The target is single-stranded DNA-binding protein from a Chloroflexota bacterium.

Target sequence: MHQPINQVRLRGFLTEPARLFVSRSGQPRLTFRLEVWIDDTNLPPKKPAGVDYFSVVAFGSQFVGLATDLVRGREVSVAGRLRSRDLDTAAQQVVTEVVAQEITVLETRAQAQRERSLQMVLN

Starting minibinder sequence: DEEKREKIKELLELLIAMYKVVDNNREYLEENPSEFDPKSYKAYKEHAEEYIENSEILIERLKAALA

Predicted complex (target, then binder):
């Protein structure tokens, strides 16, 4: 039997602020929706072919610290795996989610501008 | 003891983060009037209700850790 492979790497923008929950067992659960632009090498560099949307879920306390930074428009990189979850077993409906194993938050324009303004005052 | 103190810290940090995340969602709704329709408001209300329920779970765990 070959080793199973299930890997996803995405970079995109949050469509709305993330949500943070806790399970009955006390485990943190972070969720957000990621807009990923479709690249088409036959188009001009600044003209996307379209967008895909992915539901992302992240489990555990390691994601709690970055949750408040996950606002609409924030650019992030996600490394993880796909999972399926039964929505309706009788109808054989499933949903597919990205289970994040790593999330990297990129600096926002507002944060960069605020840091530049502070640097000017200190100089 | 040290294990008890660390558990309390983790619970408090999670409570604070959950509040800030709900506040991020409130701010988003207020700054985007086109998203402030009956459906969007209902979704936010449901999120806020889940926040209350989740906070109750964490408060009970905090009470247990303090006992």
């Amino acid at each position: 039997m070959h080793q199973p492979i299930n890997q996803v790497r995405l970079r995109g923008f949050l469509t709305e602020p993330a949500r943070l929950f806790v399970s009955r067992s006390g485990q943190p659960r972070l969720t957000f929706r990621l807009e990923v632009w479709i690249d088409d090498t036959n188009l001009p560099p600044k003209k996307p072919a379209g967008v895909d949307y992915f539901s992302v879920v992240a489990f555990g306390s390691q994601f709690v610290g970055l949750a408040t930074d996950l606002v609409r428009g924030r650019e992030v990189s996600v490394a993880g795996r796909l999972r399926s979850r039964d929505l309706d077993t009788a109808a054989q409906q499933v949903v597919t989610e990205v289970v994040a194993q790593e999330i990297t938050v990129l600096e926002t324009r507002a944060q960069a501008q605020r840091e530049r303004s502070l640097q000017m005052v200190l100089n | 003891d040290e294990e008890k103190r660390e558990k309390i810290k983790e619970l408090l940090e999670l409570l604070i983060a959950m509040y800030k995340v709900v506040d991020n969602n409130r701010e988003y709704l207020e700054e985007n009037p086109s998203e402030f329709d009956p459906k969007s408001y209902k979704a936010y209300k449901e999120h806020a209700e889940e926040y209350i329920e989740n906070s109750e779970i964490l408060i009970e765990r905090l009470k247990a850790a303090l006992a």

All the structures and binding outcomes described here come from computation, and none has been measured.

The first variant combines p.His47Ala and p.Tyr51Ala in the binder's second helix, and is predicted to impair binding. His47 lies against target Arg19 and Phe21, which alanine no longer holds, whereas position 51 has no lasting contact either way. Binder Asn54 also loses its hydrogen bond to the backbone of target Val22. The missing imidazole is the likelier cause, though this pair cannot separate the two mutations. The starting sequence remains the working design.

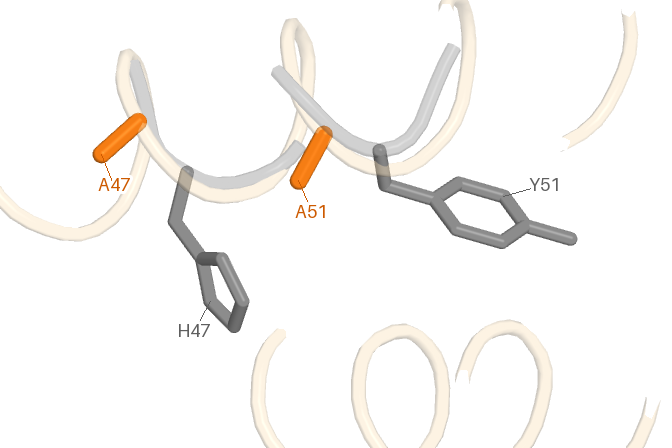
The p.His47Ala and p.Tyr51Ala sites, with the old binder laid onto the new pose; old side chains are gray, new ones orange, and target residues, when close enough to be drawn, blue. In every panel, a dashed line is a polar contact in that particular model; only those that persist from model to model count as bonds in the text.

In the first helix, p.Leu14Gln is predicted to impair binding. The leucine sits among target Leu20, Val22, Pro28 and Val64, and glutamine retains only Val64. A polar amide is probably a poor match for this hydrophobic patch, whose side chains offer it no hydrogen bonds.

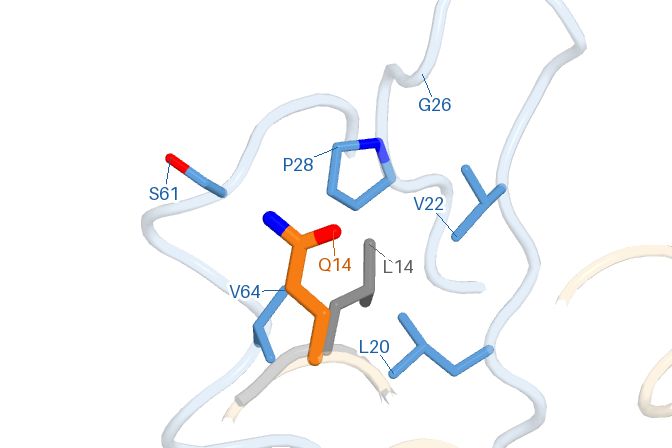
The p.Leu14Gln mutation beside target Leu20, Val22, Pro28 and Val64.

Making p.Tyr28Gln together with p.Ala43Leu is predicted to impair binding severely. Binder Tyr28 rests against target Glu16, Pro17 and Arg72; glutamine instead meets Val71 and hydrogen-bonds to the Arg72 backbone. Position 43 only grazes the target with either residue. Binder Glu50 gains a salt bridge to target Arg19, but binder Asn25 loses its bond to the target Ala18 backbone. The new polar contacts apparently do not repay what is lost.

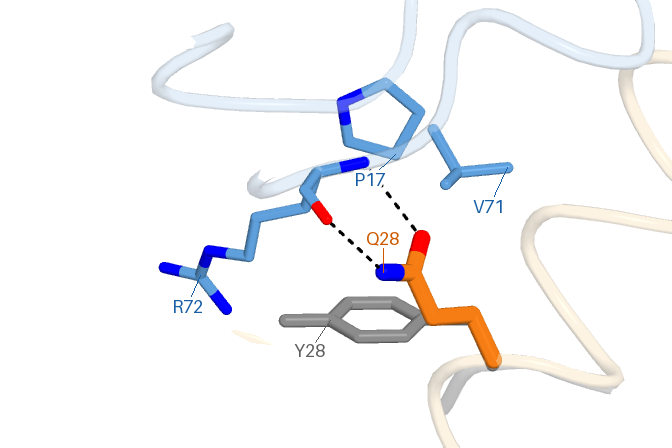
The p.Tyr28Gln mutation near target Pro17, Val71 and Arg72, with the old binder laid onto the new pose.

For p.Asn25Gln with p.Tyr28Phe, the prediction is impaired binding. Phenylalanine keeps the tyrosine's partners, while the longer amide at 25 moves its backbone hydrogen bond from target Ala18 to Pro17. Farther off, binder His47 leaves target Arg19 and Phe21, and binder Leu14 leaves target Leu20. Even conservative changes here seem able to alter how the binder sits.

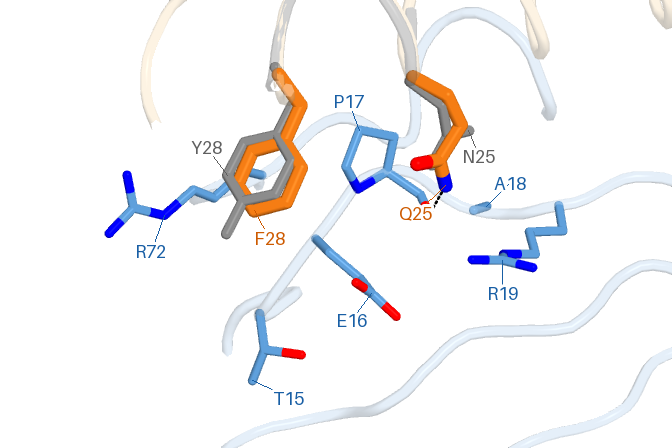
The p.Asn25Gln and p.Tyr28Phe mutations with target Glu16, Pro17, Ala18 and Arg72.

A variant carrying p.Ala17Met and p.Asn25Tyr, both in the first helix, is predicted to impair binding. Where alanine just brushes the surface, methionine lies against target Val64, Gly65 and Thr68. Tyrosine stays on target Pro17 but exchanges the Ala18 backbone bond for a hydrogen bond to Glu16. Binder Val21 and His47 lose target Thr68 and Phe21, respectively, so the added bulk may disturb the surrounding fit.

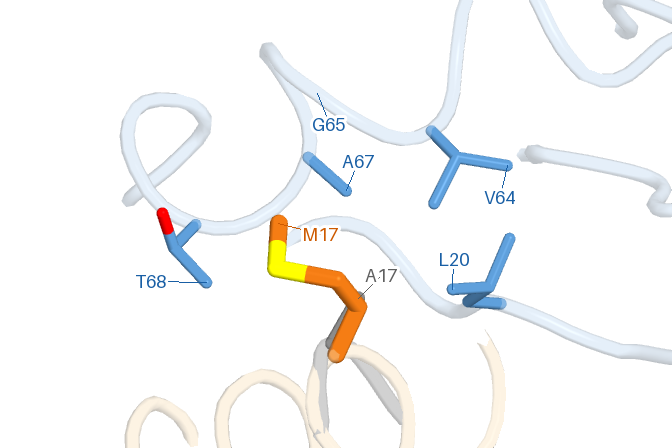
The p.Ala17Met mutation beside target Val64, Gly65 and Thr68.

Together, p.Ala17Gly and p.Arg61Asp are predicted to impair binding greatly. Binder Arg61, in the second helix, normally hydrogen-bonds to the backbone of target Arg24 and Ser25. Aspartate is much shorter and cannot donate such bonds, and glycine tends to destabilize helices. Either could matter, but the variant cannot be placed reliably on the target, so its contacts are unknown.

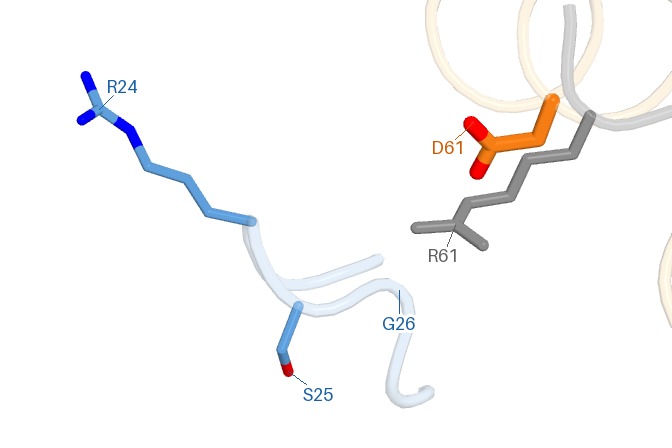
The p.Arg61Asp mutation with target Arg24, Ser25 and Gly26.

With p.Ala17Thr and p.Asn25His, predicted binding is essentially unchanged. Threonine settles against target Leu20 and Val64, while histidine gives up the Ala18 backbone bond and only skims target Pro17 and Arg19. A gain at one site might offset a loss at the other, or both might matter little. Neither mutation is carried forward.

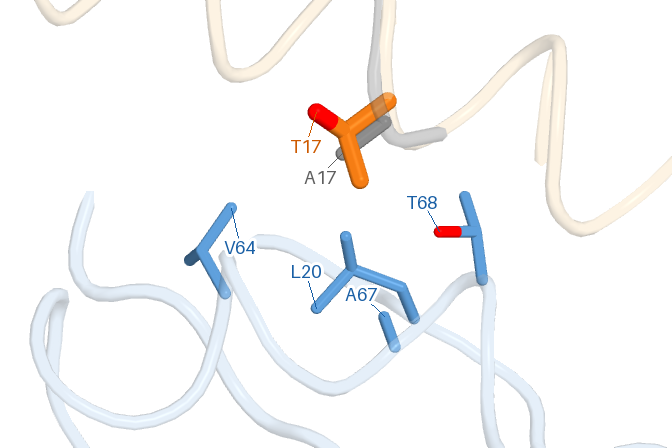
The p.Ala17Thr mutation among target Leu20, Val64, Ala67 and Thr68.

On its own, p.Ala17Arg is predicted to impair binding. Arginine makes fuller contact than alanine, lying along target Val64, Gly65 and Thr68 and hydrogen-bonding to Thr68 and the Gly65 backbone. The contacts therefore do not explain the result. One possibility is that ordering and desolvating a long, charged side chain costs more than those interactions return.

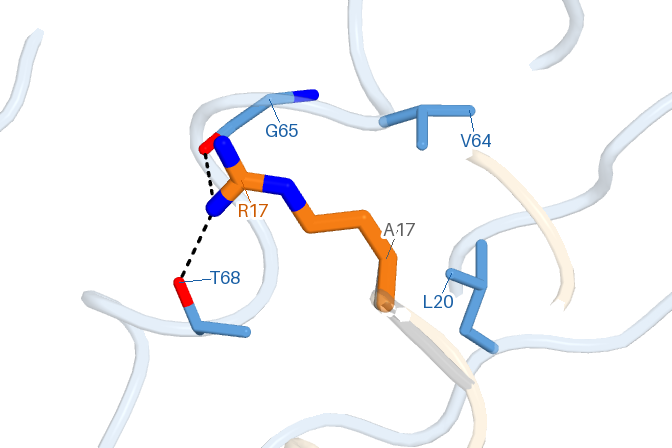
The p.Ala17Arg mutation with target Leu20, Val64, Gly65 and Thr68.

The mutation p.Val21Leu is predicted to impair binding sharply. This first-helix valine fits between target Arg19 and Leu20 on a strand and Ala67 and Thr68 on a helix. No trustworthy arrangement of the complex emerges with leucine. Since both residues are hydrophobic, size and branching are the likely issue: the space seems to suit a compact side chain.

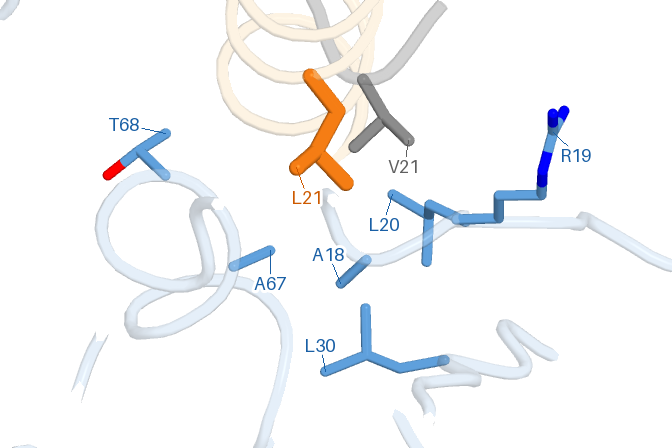
The p.Val21Leu mutation among target Arg19, Leu20, Ala67 and Thr68.

Pairing p.Glu13Leu with p.Leu14Tyr is predicted to impair binding. Position 13 stays at the fringe of target Val64. Tyrosine at 14 keeps target Pro28 and Val64 and reaches Ser61, but lets go of Leu20 and Val22. That withdrawal from the strand is a plausible cause, although the mutation at 13 may contribute.

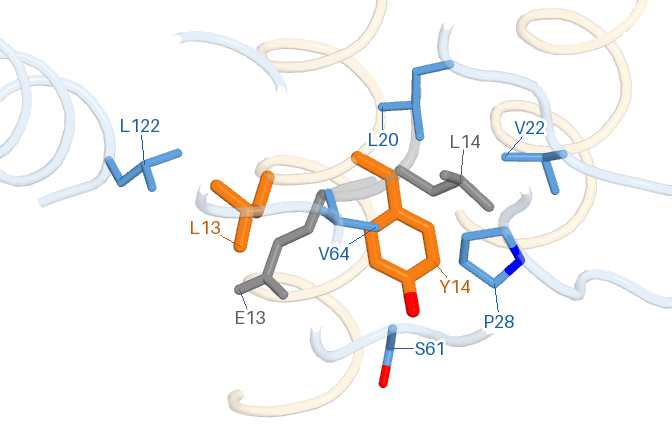
The p.Glu13Leu and p.Leu14Tyr mutations near target Leu20, Val22, Pro28, Ser61 and Val64.

Taken alone, p.Ala17Gly is predicted to impair binding severely. Alanine lightly touches target Leu20, Val64 and Thr68, and glycine still brushes Leu20 and Thr68, so the contacts hardly account for so large an effect. Glycine's flexibility may weaken the first helix. It also means that the earlier result with Asp61 cannot be blamed on the aspartate in particular.

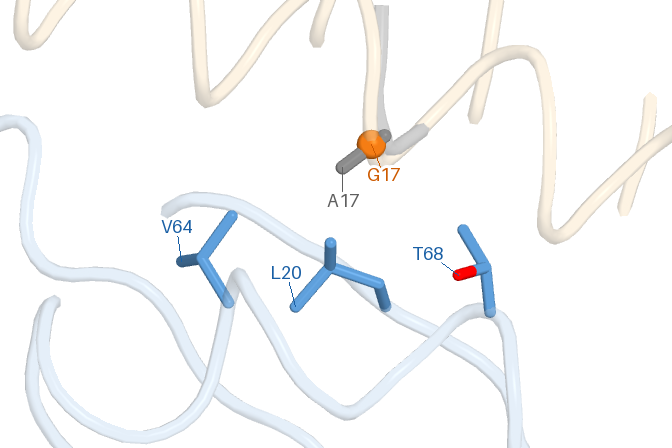
The p.Ala17Gly mutation facing target Leu20, Val64 and Thr68.

With p.Arg61Asn, binding is predicted to be impaired. Arginine reaches the target loop from Arg24 to Gly26 and bonds to its backbone, whereas asparagine makes no sustained contact with the target. Its amide can donate hydrogen bonds, but is presumably held too close to the helix to deliver them.

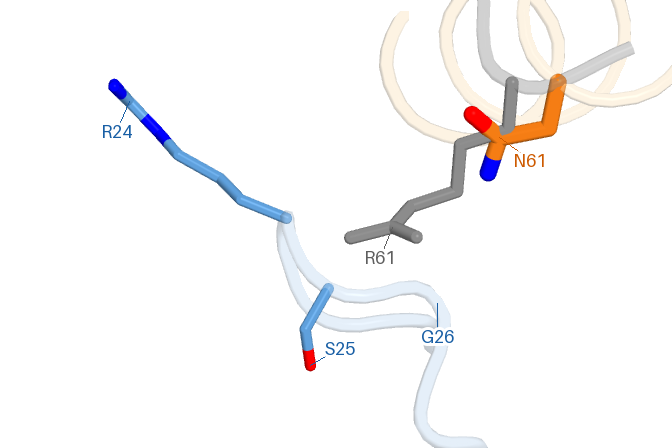
The p.Arg61Asn mutation opposite target Arg24, Ser25 and Gly26.

At the same position, p.Arg61Tyr is predicted to improve binding. Tyrosine preserves the hydrogen bond to the target Arg24 backbone and the packing against Ser25, while giving up the Ser25 bond and the Gly26 contact. Elsewhere, binder Asn32 gains a hydrogen bond to target Arg72. The ring plausibly supplies the reach that asparagine lacks, with less flexibility than arginine. This variant becomes the working design.

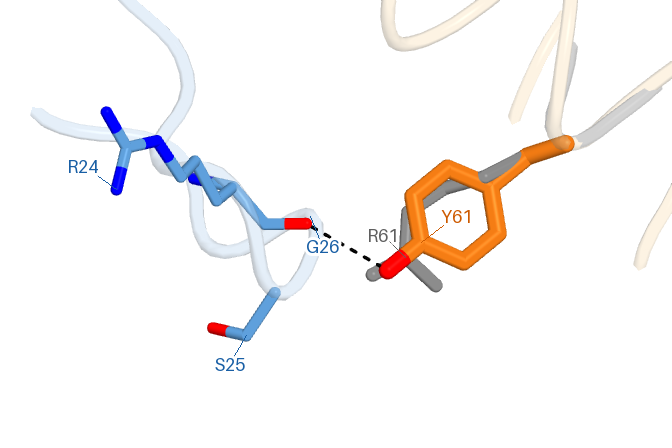
The p.Arg61Tyr mutation opposite target Arg24, Ser25 and Gly26.

On that background, p.Glu13Lys plus p.Glu50Arg is predicted to impair binding greatly. In the working design, Glu13 grazes target Val64 and Glu50 leans on target Phe21; the variant's position on the target is too uncertain to interpret. Both mutations reverse a charge, and arginine at 50 might be repelled by target Arg19, but neither is tested alone.

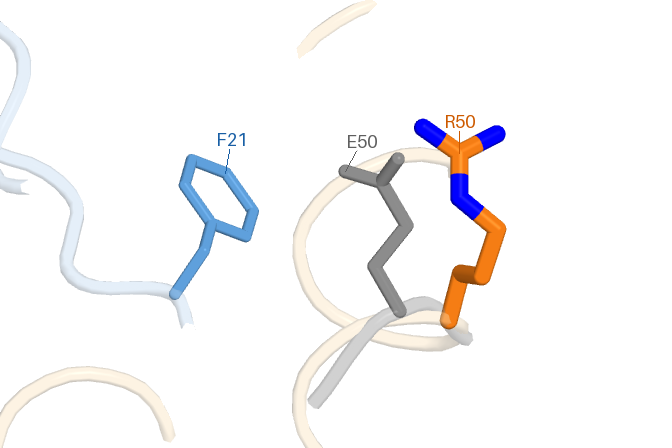
The p.Glu50Arg mutation beside target Phe21, with the variant laid onto the earlier design's pose.

Introducing p.Leu14Phe is predicted to impair binding by a wide margin. The ring retains target Leu20 and Pro28 but loses Val22 and Val64. In the second helix, binder Asn54 comes away from target Val22, backbone bond included, and binder Ile57 from target Arg24. Alongside the glutamine and tyrosine variants, this suggests that the patch selects for leucine's shape as well as its hydrophobicity.

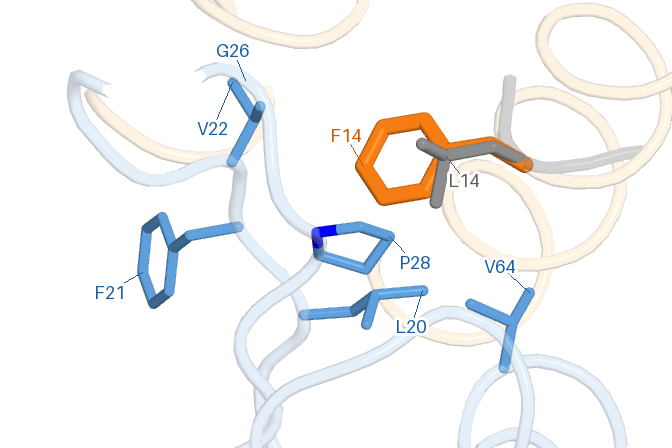
The p.Leu14Phe mutation among target Leu20, Val22, Pro28 and Val64.

The combination of p.Lys7Arg and p.Glu50Asp is predicted to improve binding. Position 7, in the first helix, has no persistent target contact before or after, and aspartate at 50 rests on target Phe21 as glutamate does. Both charges are conserved. The contacts offer no explanation, and neither mutation can take the credit alone. Both join Tyr61 in the working design.

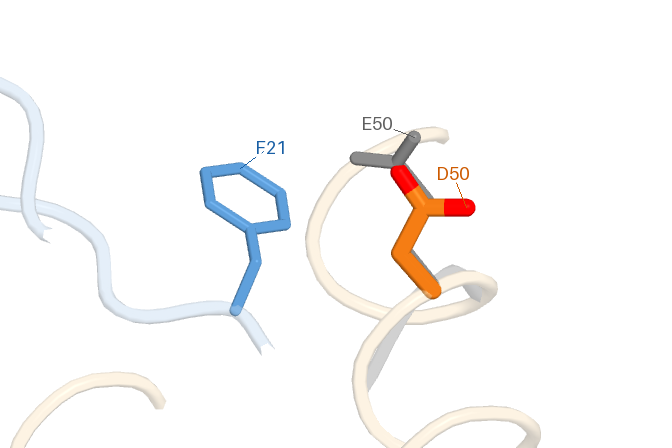
The p.Glu50Asp mutation beside target Phe21.

Made singly in this working design, p.His47Ala is predicted to impair binding severely. The contacts with target Arg19 and Phe21 vanish, and binder Val21 loses target Thr68. With Tyr51 left intact, the effect can now be assigned to position 47, where the flat imidazole probably provides a packing surface that a methyl group cannot.

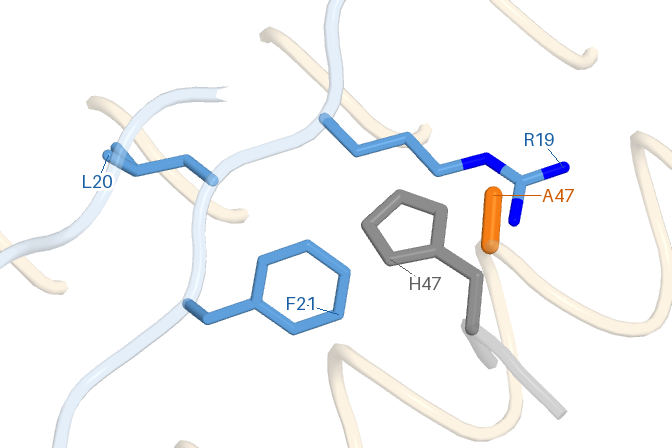
The p.His47Ala mutation with target Arg19, Leu20 and Phe21.

When p.Ala17Thr accompanies p.His47Ala, binding is again predicted to be strongly impaired. The model finds no dependable placement, so new contacts cannot be read. Losing the histidine's hold on target Arg19 and Phe21 could be sufficient, and threonine, tolerated earlier alongside His25, does not rescue it.

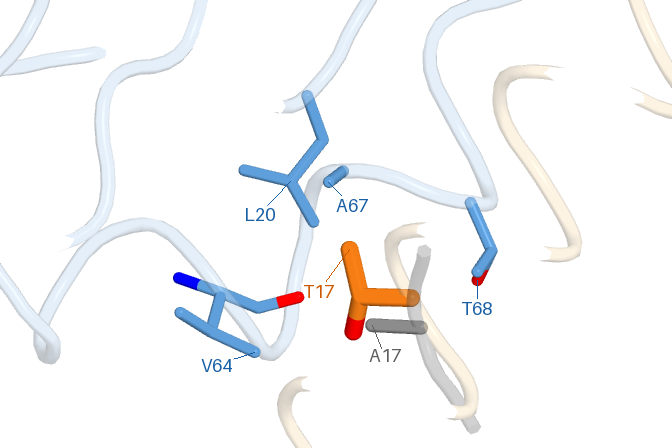
The p.Ala17Thr mutation near target Leu20, Val64, Ala67 and Thr68, with the variant laid onto the earlier design's pose.

The best design overall carries p.Lys7Arg, p.Glu50Asp and p.Arg61Tyr. Together they are predicted to improve binding greatly over the start, and the interface is modelled with confidence.

Final sequence: DEEKRERIKELLELLIAMYKVVDNNREYLEENPSEFDPKSYKAYKEHAEDYIENSEILIEYLKAALA

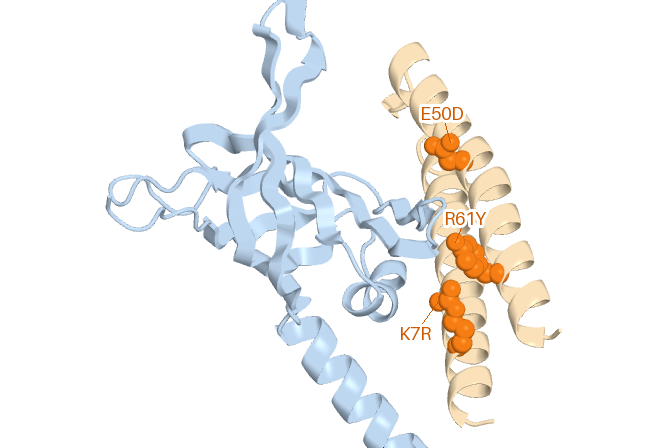
The whole final complex, with the target pale blue, the binder pale orange and the side chains that differ from the start as orange spheres.

Against this target, the predictions favor closely fitted aliphatic residues on the binder's first helix: Leu14 against target Leu20, Pro28 and Val64, and Val21 between the target's strand and helix. Position 17 appears to want a small residue such as alanine, with threonine possibly tolerated. Farther along, the favored design keeps Asn25 bonded to the target Ala18 backbone and the Tyr28 ring against target Glu16, Pro17 and Arg72, although neither position is varied alone. Binder Asn32 and Glu35 add a hydrogen bond and a salt bridge to that same arginine.

On the second helix, the predictions favor His47 against target Arg19 and Phe21, and a long hydrogen-bond donor at 61, best of all tyrosine, to reach the target Arg24 backbone. Between them, the favored design has an acidic residue at 50 and keeps Asn54 bonded to the target Val22 backbone. The changes to avoid are polar or aromatic residues at 14, glycine or long side chains at 17, leucine at 21, truncation at 47, and positive charges at 13 and 50 together. Extra contacts alone do not ensure better predicted binding; preserving the fit along the target strand from Arg19 to Val22 seems to matter more.